The binder covers a largely helical surface of FlgN, a flagella synthesis protein from Liquorilactobacillus, where leucine, valine and isoleucine side chains lie among glutamines and charged residues. It is an antibody Fv, with one heavy and one light variable domain. Every structure and every effect on binding described here comes from computation, not from experiment.

Target sequence: MQETEFQVQLKKFSRILKREKQFLIKDQAEELLALVAQKEQFVPLLQNYEGEISADTRQLLRQIKVQQVENTLLTQQAIGYQKMLMAAVKANLKNPAGTYSKNAEVFDTQRTAMIDREV

Starting design: VH: EVQLVESGGGLVQPGRSLRLSCTASGFSVSKYFMSWVRQAPGKGLEWVAEIVSIGKIVHTEYAESVKGRFTISRDDSKSIVYLQMNSLRTEDTALYYCTRIGFGIDDEPSESSFGMDVWGKGTTVTVSS VL: DIQMTQSPSSVSASVGDRVTITCRASQSVEVLLNWYQQKPGKAPKLLIYAADILQSGVPSRFSGSGSGTDFTLTISSLQPEDFASYFCQQYQSGPRTFGGGTKVEME

In silico complex, binder last:
Amino acid sequence: MQETEFQVQLKKFSRILKREKQFLIKDQAEELLALVAQKEQFVPLLQNYEGEISADTRQLLRQIKVQQVENTLLTQQAIGYQKMLMAAVKANLKNPAGTYSKNAEVFDTQRTAMIDREV
Amino acid sequence: EVQLVESGGGLVQPGRSLRLSCTASGFSVSKYFMSWVRQAPGKGLEWVAEIVSIGKIVHTEYAESVKGRFTISRDDSKSIVYLQMNSLRTEDTALYYCTRIGFGIDDEPSESSFGMDVWGKGTTVTVSS
Amino acid sequence: DIQMTQSPSSVSASVGDRVTITCRASQSVEVLLNWYQQKPGKAPKLLIYAADILQSGVPSRFSGSGSGTDFTLTISSLQPEDFASYFCQQYQSGPRTFGGGTKVEME
């Protein structure tokens, strides 16, 4: 893969991560699920690219890493909130079913290999 | 200029209460993670509590050592973050810092630091008989 | 809670030396690790976030590396203003735990 093709793919990934941020802020779990498959397509790309890393490409990779960190922080808050809600529901309504949430599973599965790529 | 100024520290007996205030200027406290970090004399840093609004939901979180005794809150119109400290113990003796995590929810990621990029000078709390 | 173990607890060094400080997490924090500098009587200052990204205005002699559980802060050529205490902090989960600190002292 040539560097210009790689940059196009990085820009696509960046747009997906920006959409992910908005879905996290708005607590839109179903929309987050739709992003999982799209994000997974980029894992081999990021792991297997061995071409040149120009200053422009390094900047794109850093922007992506920073957006991943931001999305991870937002995901942590969403998971913590869902756990608090389940605990409150269980304590007040004695409901045994509320120990797992679709939002928490979605948030956990959306971490990607991009966190481990060095830039 | 972005600044944080803490106040409300003092000397109190164990079992008493204090409320710390953190006055922020140069930014909106509702857009950032705001935290309290303490440092006992001659010791390291200990994270105490944080508050952030994400969407319409206000999130708070506490260190286990203070959970149930301390409450973080804020008054957005006054740009103040509070730490209500109840049932104080001698182990709570420390310099208390107010901090901002450099992650503005609406800011571009390239402008974010994701660490505590603004600190006040701290306010001292001494819990002693 | 994620425990952060920092080593060494202190180091004596001279201007111009390369100084390496390590931080180990009790479980993976991925790259969600910050480094802070604190001088006596002063508030901490953020140096590095996300394991290896320099905060704006931090000199390039500071660098960070690592992921998962093992992290390193390196000062490539120690300057007089670098004698201070250094702390790591994880933010993979709350509580956002700090390491115990490393004091860098003049030899």
């Amino acid at each position: 893969m040539q560097e210009t093709e790689f940059q196009v793919q990085l820009k696509k990934f960046s747009r997906i991560l920006k959409r992910e941020k908005q879905f996290l802020i708005k607590d839109q779990a179903e929309e987050l699920l739709a992003l999982v498959a799209q994000k997974e397509q980029f894992v081999p790309l990021l792991q297997n690219y061995e071409g040149e890393i120009s200053a422009d490409t390094r900047q794109l990779l850093r922007q992506i890493k920073v957006q991943q960190v931001e999305n991870t922080l937002l995901t942590q808050q969403a998971i913590g909130y869902q756990k608090m809600l389940m605990a409150a529901v269980k304590a007040n309504l004695k409901n045994p079913a509320g120990t797992y949430s679709k939002n928490a599973e979605v948030f956990d599965t959306q971490r990607t290999a991009m966190i481990d790529r060095e830039v | 200029e972005v600044q944080l100024v803490e106040s409300g520290g003092g000397l109190v007996q164990p079992g008493r209460s204090l409320r710390l205030s953190c006055t922020a200027s140069g930014f909106s406290v509702s857009k950032y993670f705001m935290s309290w970090v303490r440092q006992a004399p001659g010791k390291g840093l200990e994270w105490v509590a944080e508050i952030v609004s994400i969407g319409k939901i206000v999130h708070t979180e506490y260190a286990e050592s203070v959970k149930g005794r301390f409450t973080i809150s804020r008054d957005d119109s006054k740009s103040i973050v509070y730490l209500q400290m109840n049932s104080l113990r001698t182990e709570d003796t420390a310099l208390y810092y107010c901090t901002r995590i450099g992650f503005g929810i609406d800011d571009e990621p390239s402008e974010s630091s994701f660490g505590m990029d603004v600190w006040g000078k701290g306010t001292t709390v001494t819990v002693s008989s | 809670d994620i425990q952060m173990t920092q080593s060494p607890s202190s180091v004596s060094a001279s201007v111009g030396d390369r100084v390496t400080i390590t931080c180990r997490a009790s479980q993976s924090v991925e790259v969600l690790l910050n480094w802070y500098q604190q001088k006596p009587g002063k508030a901490p200052k953020l140096l590095i976030y996300a394991a290896d990204i320099l905060q704006s205005g931090v000199p390039s002699r500071f660098s960070g590396s690592g992921s998962g559980t093992d992290f390193t802060l390196t000062i490539s050529s120690l300057q007089p203003e670098d004698f201070a205490s250094y702390f790591c902090q994880q933010y993979q989960s709350g509580p956002r735990t700090f390491g115990g600190g490393t004091k860098v002292e003049m030899e």

Residues are numbered sequentially along each chain, not by an antibody scheme. Binder residues are marked heavy or light, and all others belong to the target. Each round mutates the template, the best design so far, and is compared with it.

At the start, heavy F103 and heavy F114 of CDR-H3 together cover V66, V69, E70, L73 and L74. Heavy CDR-H1 and CDR-H2 gather around Q77, while the light chain reaches along the helix from R62 to Q76.

Is predicted binding to the target worse or better with heavy P109Y/S110L? Worse, so the starting design remains the template. In CDR-H3, heavy P109 rests against Q67 and heavy S110 grazes V66. The variant cannot be placed on the target with confidence. Losing the proline's rigidity or adding two bulky side chains may disturb the loop, but the two mutations cannot be judged separately.

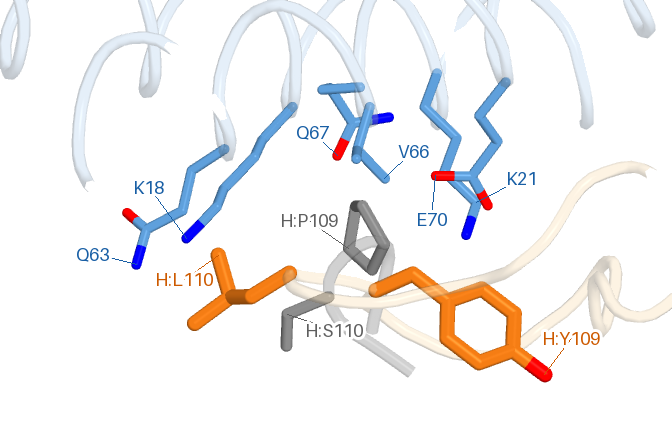
Heavy P109Y/S110L is shown near target K18, K21, Q63, V66, Q67 and E70, with old side chains gray, new ones orange and target residues blue. These views use one predicted model apiece and draw its polar contacts as dashes; some don't hold up in repeat predictions, and the text doesn't count them.

Agree or disagree: the heavy G104P variant is predicted to bind better than the template. Agree, and it becomes the new template. The CDR-H3 glycine only brushes K21 and E70, and the proline brushes just K21. Around it, heavy F103 gains contact with K21 and heavy S112 forms a hydrogen bond to E70, while heavy F114 loses V66 and light Y91 loses V69. Proline restricts a backbone that glycine leaves flexible, so the benefit plausibly comes from shaping the loop.

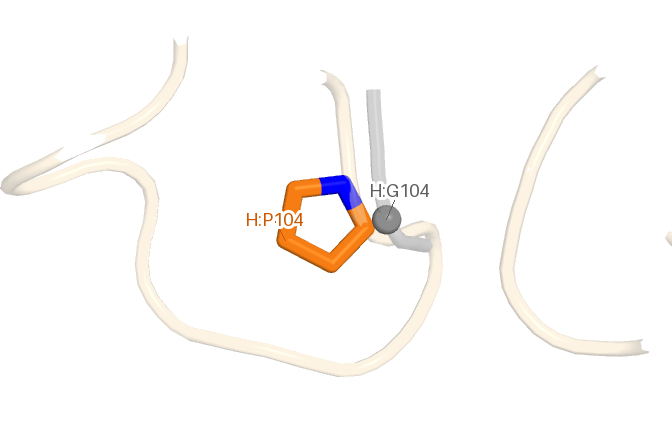
Heavy G104P is shown with no target residue close enough to be drawn.

Is heavy F33W a predicted gain-of-affinity mutation? No, it reduces computed affinity and is dropped. Either ring at this CDR-H1 position lies against L73 and Q77. With tryptophan, some contacts appear elsewhere, including heavy V52 with Q77, but heavy H59 leaves Q77 and Y81, and heavy F103 leaves K21. The larger ring may displace its neighbours without reaching anything new itself.

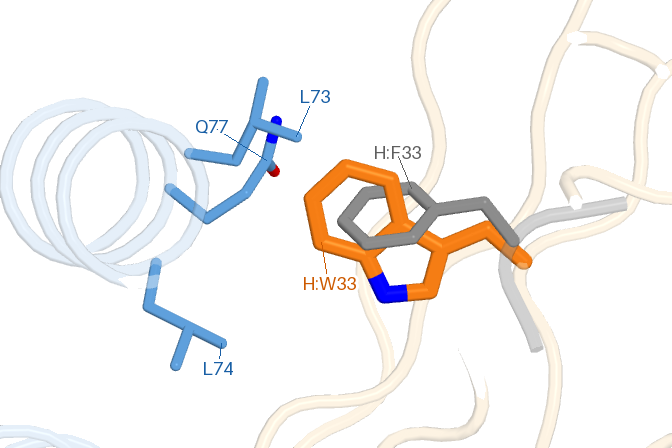
Heavy F33W is shown with target L73, L74 and Q77.

True or false: heavy V52Q strengthens predicted binding. False; modelled binding gets far weaker, and the template stands. This CDR-H2 valine only just reaches Q77. Glutamine presses against it, but the binder shifts, and although heavy F114 picks up V66, heavy F33 loses L73, heavy H59 loses Y81 and heavy F103 loses K21. There seems to be too little room for the longer side chain.

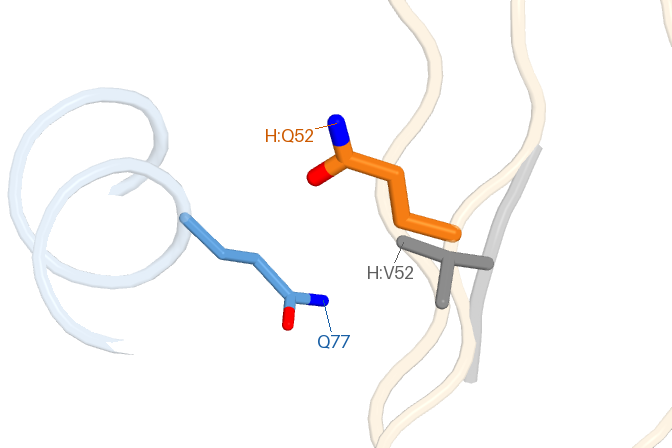
Heavy V52Q is shown beside target Q77, with the old binder laid onto the new pose.

Does light E30A weaken or strengthen the modelled association with the target? It does neither, and is not kept. In the template, this CDR-L1 glutamate makes only glancing contact with T72, R111 and I115. Alanine has no lasting partner, and light I53 loses its contact with K65. The acidic side chain appears to contribute little here.

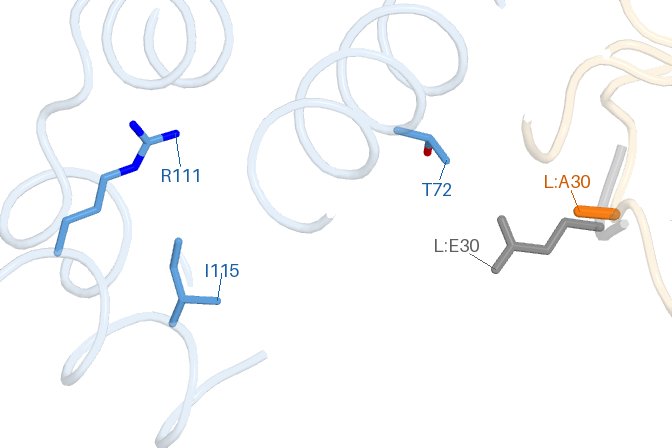
Light E30A is shown with target T72, R111 and I115.

Is binding expected to be worse or better with heavy F103R/light I53Y? Far worse, and both are discarded. Heavy F103 of CDR-H3 nestles among K21, E70, L73 and L74, while light I53 of CDR-L2 leans on K65. No reliable bound arrangement emerges for the variant. Putting a charge against two leucines is a likely cost, though the bulkier tyrosine may share the blame.

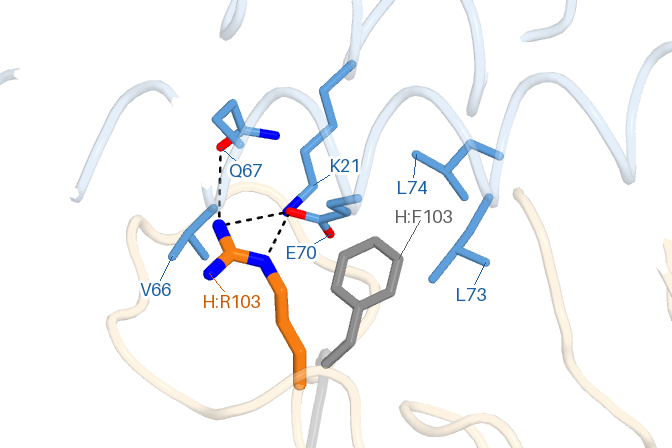
Heavy F103R is shown with target K21, V66, Q67, E70, L73 and L74.

Would you agree that light L32F makes a better predicted binder than the template? You should disagree; it is computed to bind far worse, so leucine stays. This CDR-L1 side chain fits against V69 and T72, and with phenylalanine the binder's position becomes uncertain. Both residues are hydrophobic, which suggests that the rigid ring is the wrong size or shape for the space.

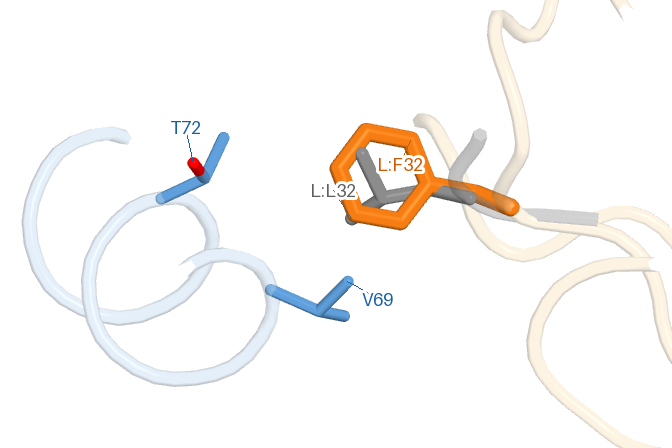
Light L32F is shown with target V69 and T72.

Does heavy I105S bring a gain in predicted affinity? No, it brings a large loss and is rejected. Heavy I105, in CDR-H3, makes a hydrophobic contact with I25, and the serine variant has no dependable placement. A short, polar side chain probably cannot cover that nonpolar patch.

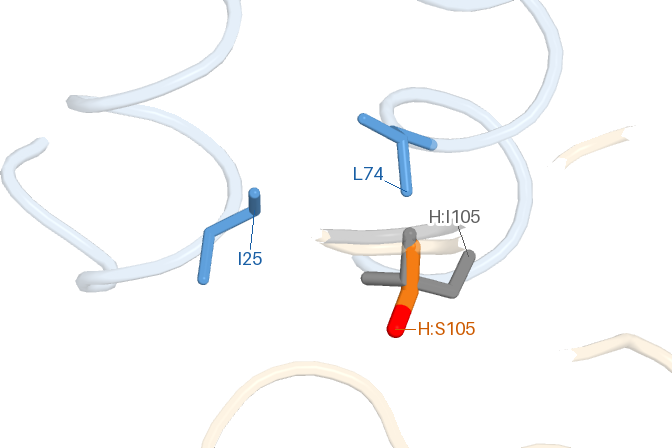
Heavy I105S is shown with target I25 and L74, with the variant laid onto the earlier design's pose.

True or false: light E30S/Y91L strengthens modelled binding. True, predicted binding improves, and both mutations enter the template. In CDR-L3, light Y91 only skims L73, whereas leucine settles against it and forms a backbone hydrogen bond to Q76. Light S30 gives up the glutamate's faint contacts. Heavy V52, heavy I105 and heavy F114 gain Q77, L74 and V66 respectively, while heavy I57 and heavy H59 release Y81 and heavy F103 releases K21. A better fit for leucine is a reasonable guess, given the neutral result of light E30A, but neither mutation is tested alone.

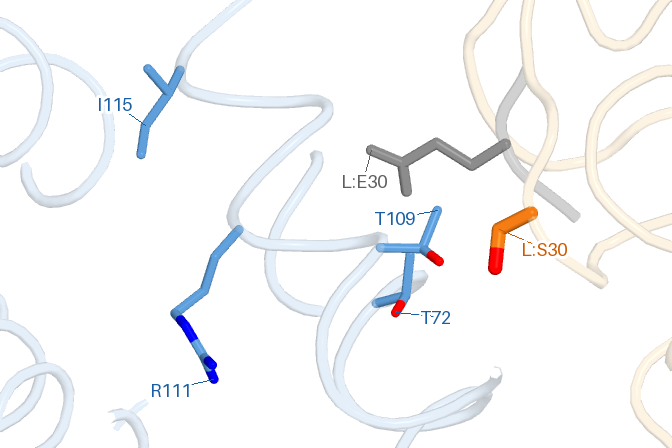
Light E30S is shown with target T72, T109, R111 and I115.

Does heavy D107N/light L91S weaken or strengthen the predicted association? It weakens it, leaving the template as it is. Light S91 keeps the backbone hydrogen bond to Q76 but loses the leucine's hold on L73. In CDR-H3, heavy D107 lightly touches K21, Q22 and I25, and asparagine retains only K21. Neighbouring heavy D106 also loses its backbone hydrogen bond to K21. Either mutation could be responsible, and renewed contacts with Y81 do not make up the difference.

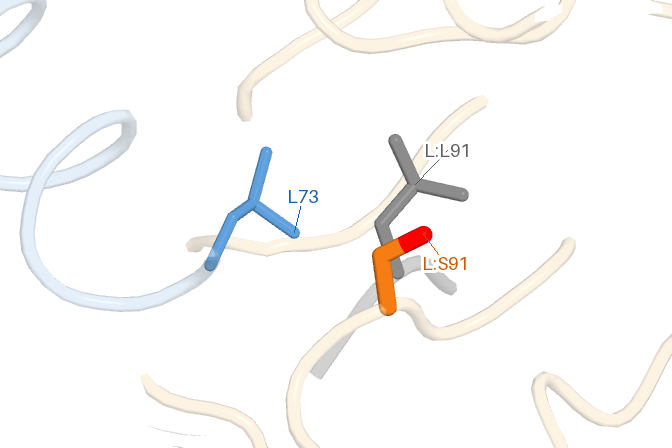
Light L91S is shown with target L73.

Is computed binding worse or better with heavy V52F? Far worse, so valine is retained. Valine now sits against Q77, as does phenylalanine, but with the ring present heavy H59 loses Q77 and light L91 loses its backbone hydrogen bond to Q76. A polar and an aromatic replacement have both fared badly here, which points to size as their shared problem.

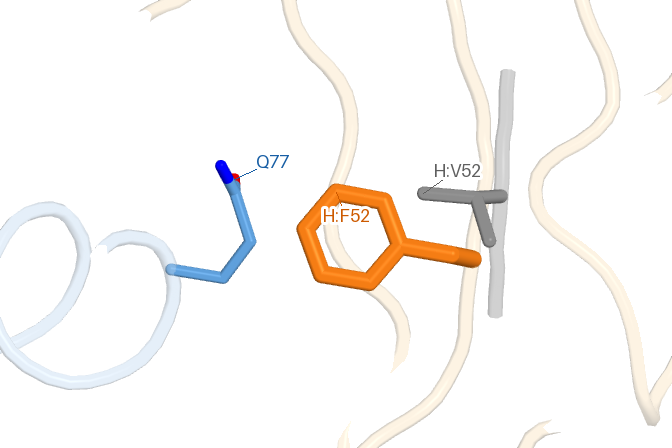
Heavy V52F is shown with target Q77.

Agree or disagree: the light V31Q variant is expected to outperform the template. Disagree; it is predicted to bind worse and is set aside. Both side chains at this CDR-L1 position contact K65, but with glutamine the binder moves. Heavy I57 gains Y81 and light I53 gains K65, while heavy F103 comes off L74. The compact valine may seat the binder better over the hydrophobic part of the helix.

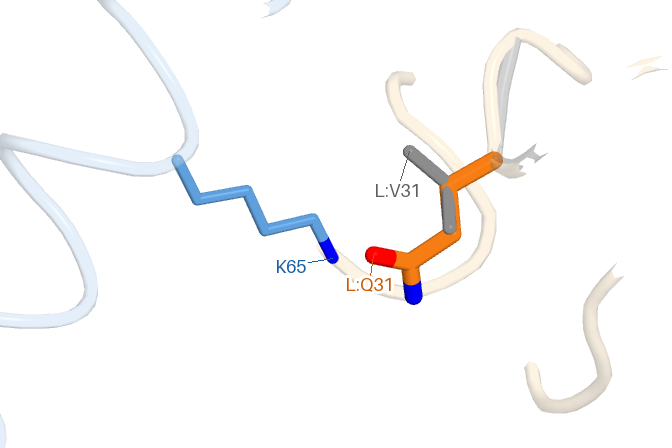
Light V31Q is shown beside target K65, with the old binder laid onto the new pose.

Is heavy E50R a gain-of-affinity mutation in the model? No, it lowers predicted affinity and is not carried forward. Glutamate and arginine alike make only marginal contact with Q77 from CDR-H2, so direct contacts do not explain the result. Elsewhere, heavy I105 loses L74, light L32 loses T72 and heavy D106 loses its hydrogen bond to K21, against gains at Y81 and E70. The longer, oppositely charged side chain may unsettle the surrounding loops.

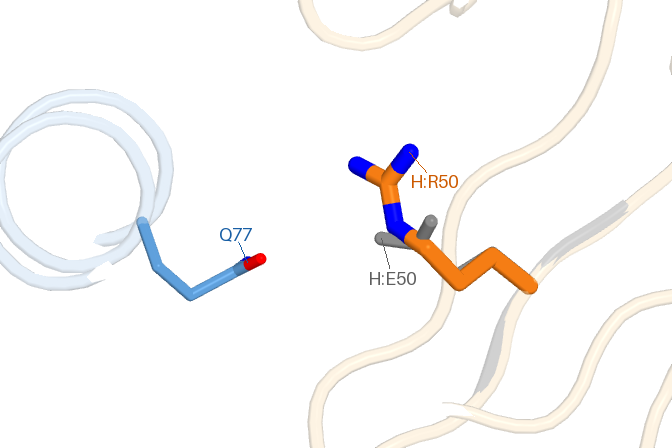
Heavy E50R is shown beside target Q77, with the old binder laid onto the new pose.

True or false: light G94Y strengthens predicted binding. True, and the variant becomes the template. The CDR-L3 glycine has no consistent contact with the target. Tyrosine lies against Q76 and Q77 and forms a hydrogen bond to Q77, with no contact lost elsewhere. It appears to fill vacant space, and a ring bearing a polar group suits a surface of glutamines.

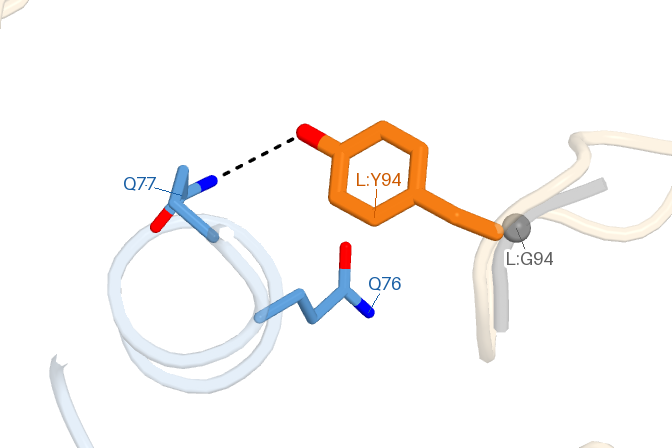
Light G94Y is shown with target Q76 and Q77.

Does light R96S weaken or strengthen the computed association? It weakens it greatly, so arginine stays. From CDR-L3, light R96 forms a hydrogen bond to Q76, while serine finds no steady partner. Light L91 also loses both its contact with L73 and its backbone bond to Q76, although heavy-chain contacts with Y81 return. The long hydrogen-bond donor probably helps hold this whole loop against the target.

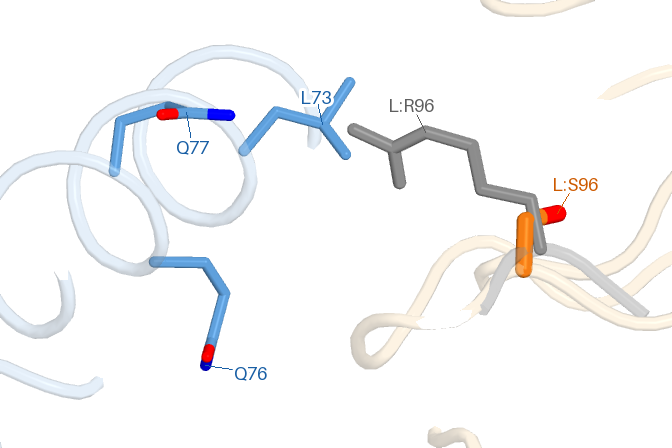
Light R96S is shown with target L73, Q76 and Q77.

Is predicted binding worse or better with light S28D? Neither; it is essentially unchanged, and so is the template. Neither serine nor aspartate at this CDR-L1 position keeps in touch with the target, so the added charge presumably lies too far out to matter.

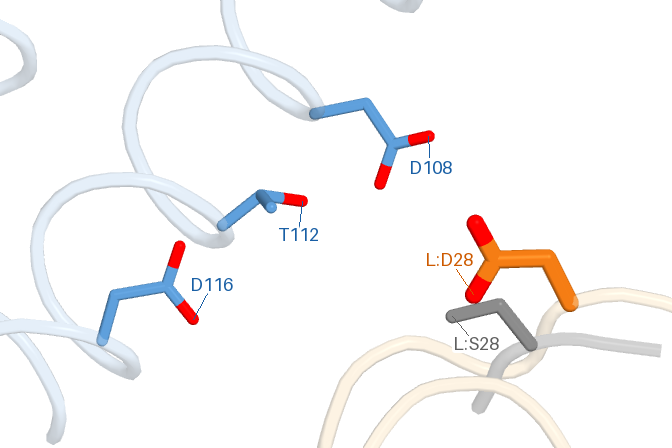
Light S28D is shown with target D108, T112 and D116.

Would you agree that heavy F114I/light S30E is a better predicted binder than the template? You should disagree; it is about equal and is not adopted. Isoleucine covers the same V66, V69, E70 and L73 as the CDR-H3 phenylalanine, and heavy S112 gains a hydrogen bond to E70. Light S30 grazes T112, while glutamate has no stable contact. Unless the two mutations offset each other, this patch can be covered without an aromatic ring.

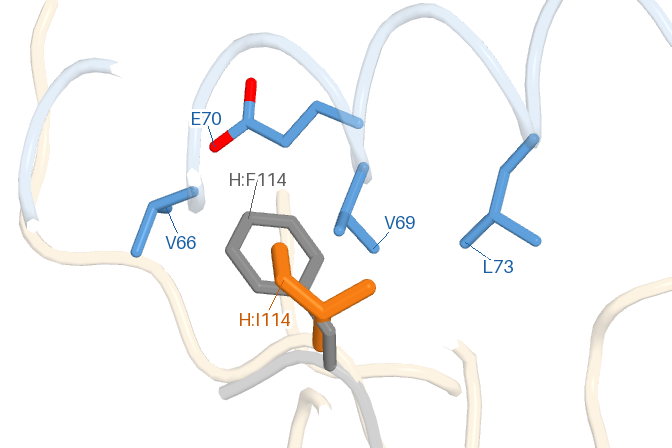
Heavy F114I is shown with target V66, V69, E70 and L73.

The best design overall carries heavy G104P and light E30S/Y91L/G94Y. It is predicted to bind far better than the starting design, and its interface is modelled with confidence.

Final design: VH: EVQLVESGGGLVQPGRSLRLSCTASGFSVSKYFMSWVRQAPGKGLEWVAEIVSIGKIVHTEYAESVKGRFTISRDDSKSIVYLQMNSLRTEDTALYYCTRIGFPIDDEPSESSFGMDVWGKGTTVTVSS VL: DIQMTQSPSSVSASVGDRVTITCRASQSVSVLLNWYQQKPGKAPKLLIYAADILQSGVPSRFSGSGSGTDFTLTISSLQPEDFASYFCQQLQSYPRTFGGGTKVEME

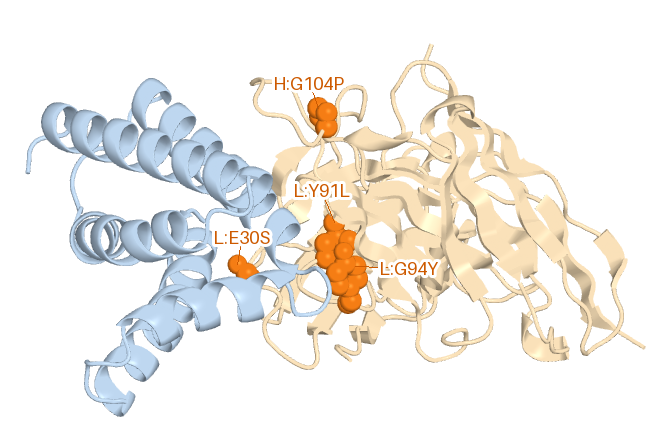
The whole final complex is shown with the target pale blue, the binder pale orange and the side chains that differ from the start as orange spheres.

On this target, the predictions favor close hydrophobic cover of V66, V69, L73, L74 and nearby I25. Heavy F103, heavy I105, light L32 and light L91 supply it, along with heavy position 114, where either phenylalanine or isoleucine appears to serve. Proline is favored over glycine at heavy 104, probably for the shape it gives CDR-H3.

Around Q76 and Q77, the predictions favor hydrogen-bond partners: arginine at light 96, the backbone of light L91 and light Q92, and tyrosine at light 94. Toward the other end of the helix, light D52 forms salt bridges with R62 and K65, though no round tests it. Light positions 28 and 30 seem tolerant of change, and contacts with Y81 come and go without rescuing any variant.

The changes to avoid are extra bulk at heavy 33, heavy 52, light 31 and light 32, a charge reversal at heavy 50, and shortening heavy I105 or light R96 to serine. The paired mutations also caution against a charge at heavy 103 and large residues at heavy 109 and 110, with less certainty. A larger side chain is favored where it reaches uncovered target surface and leaves the existing contacts intact.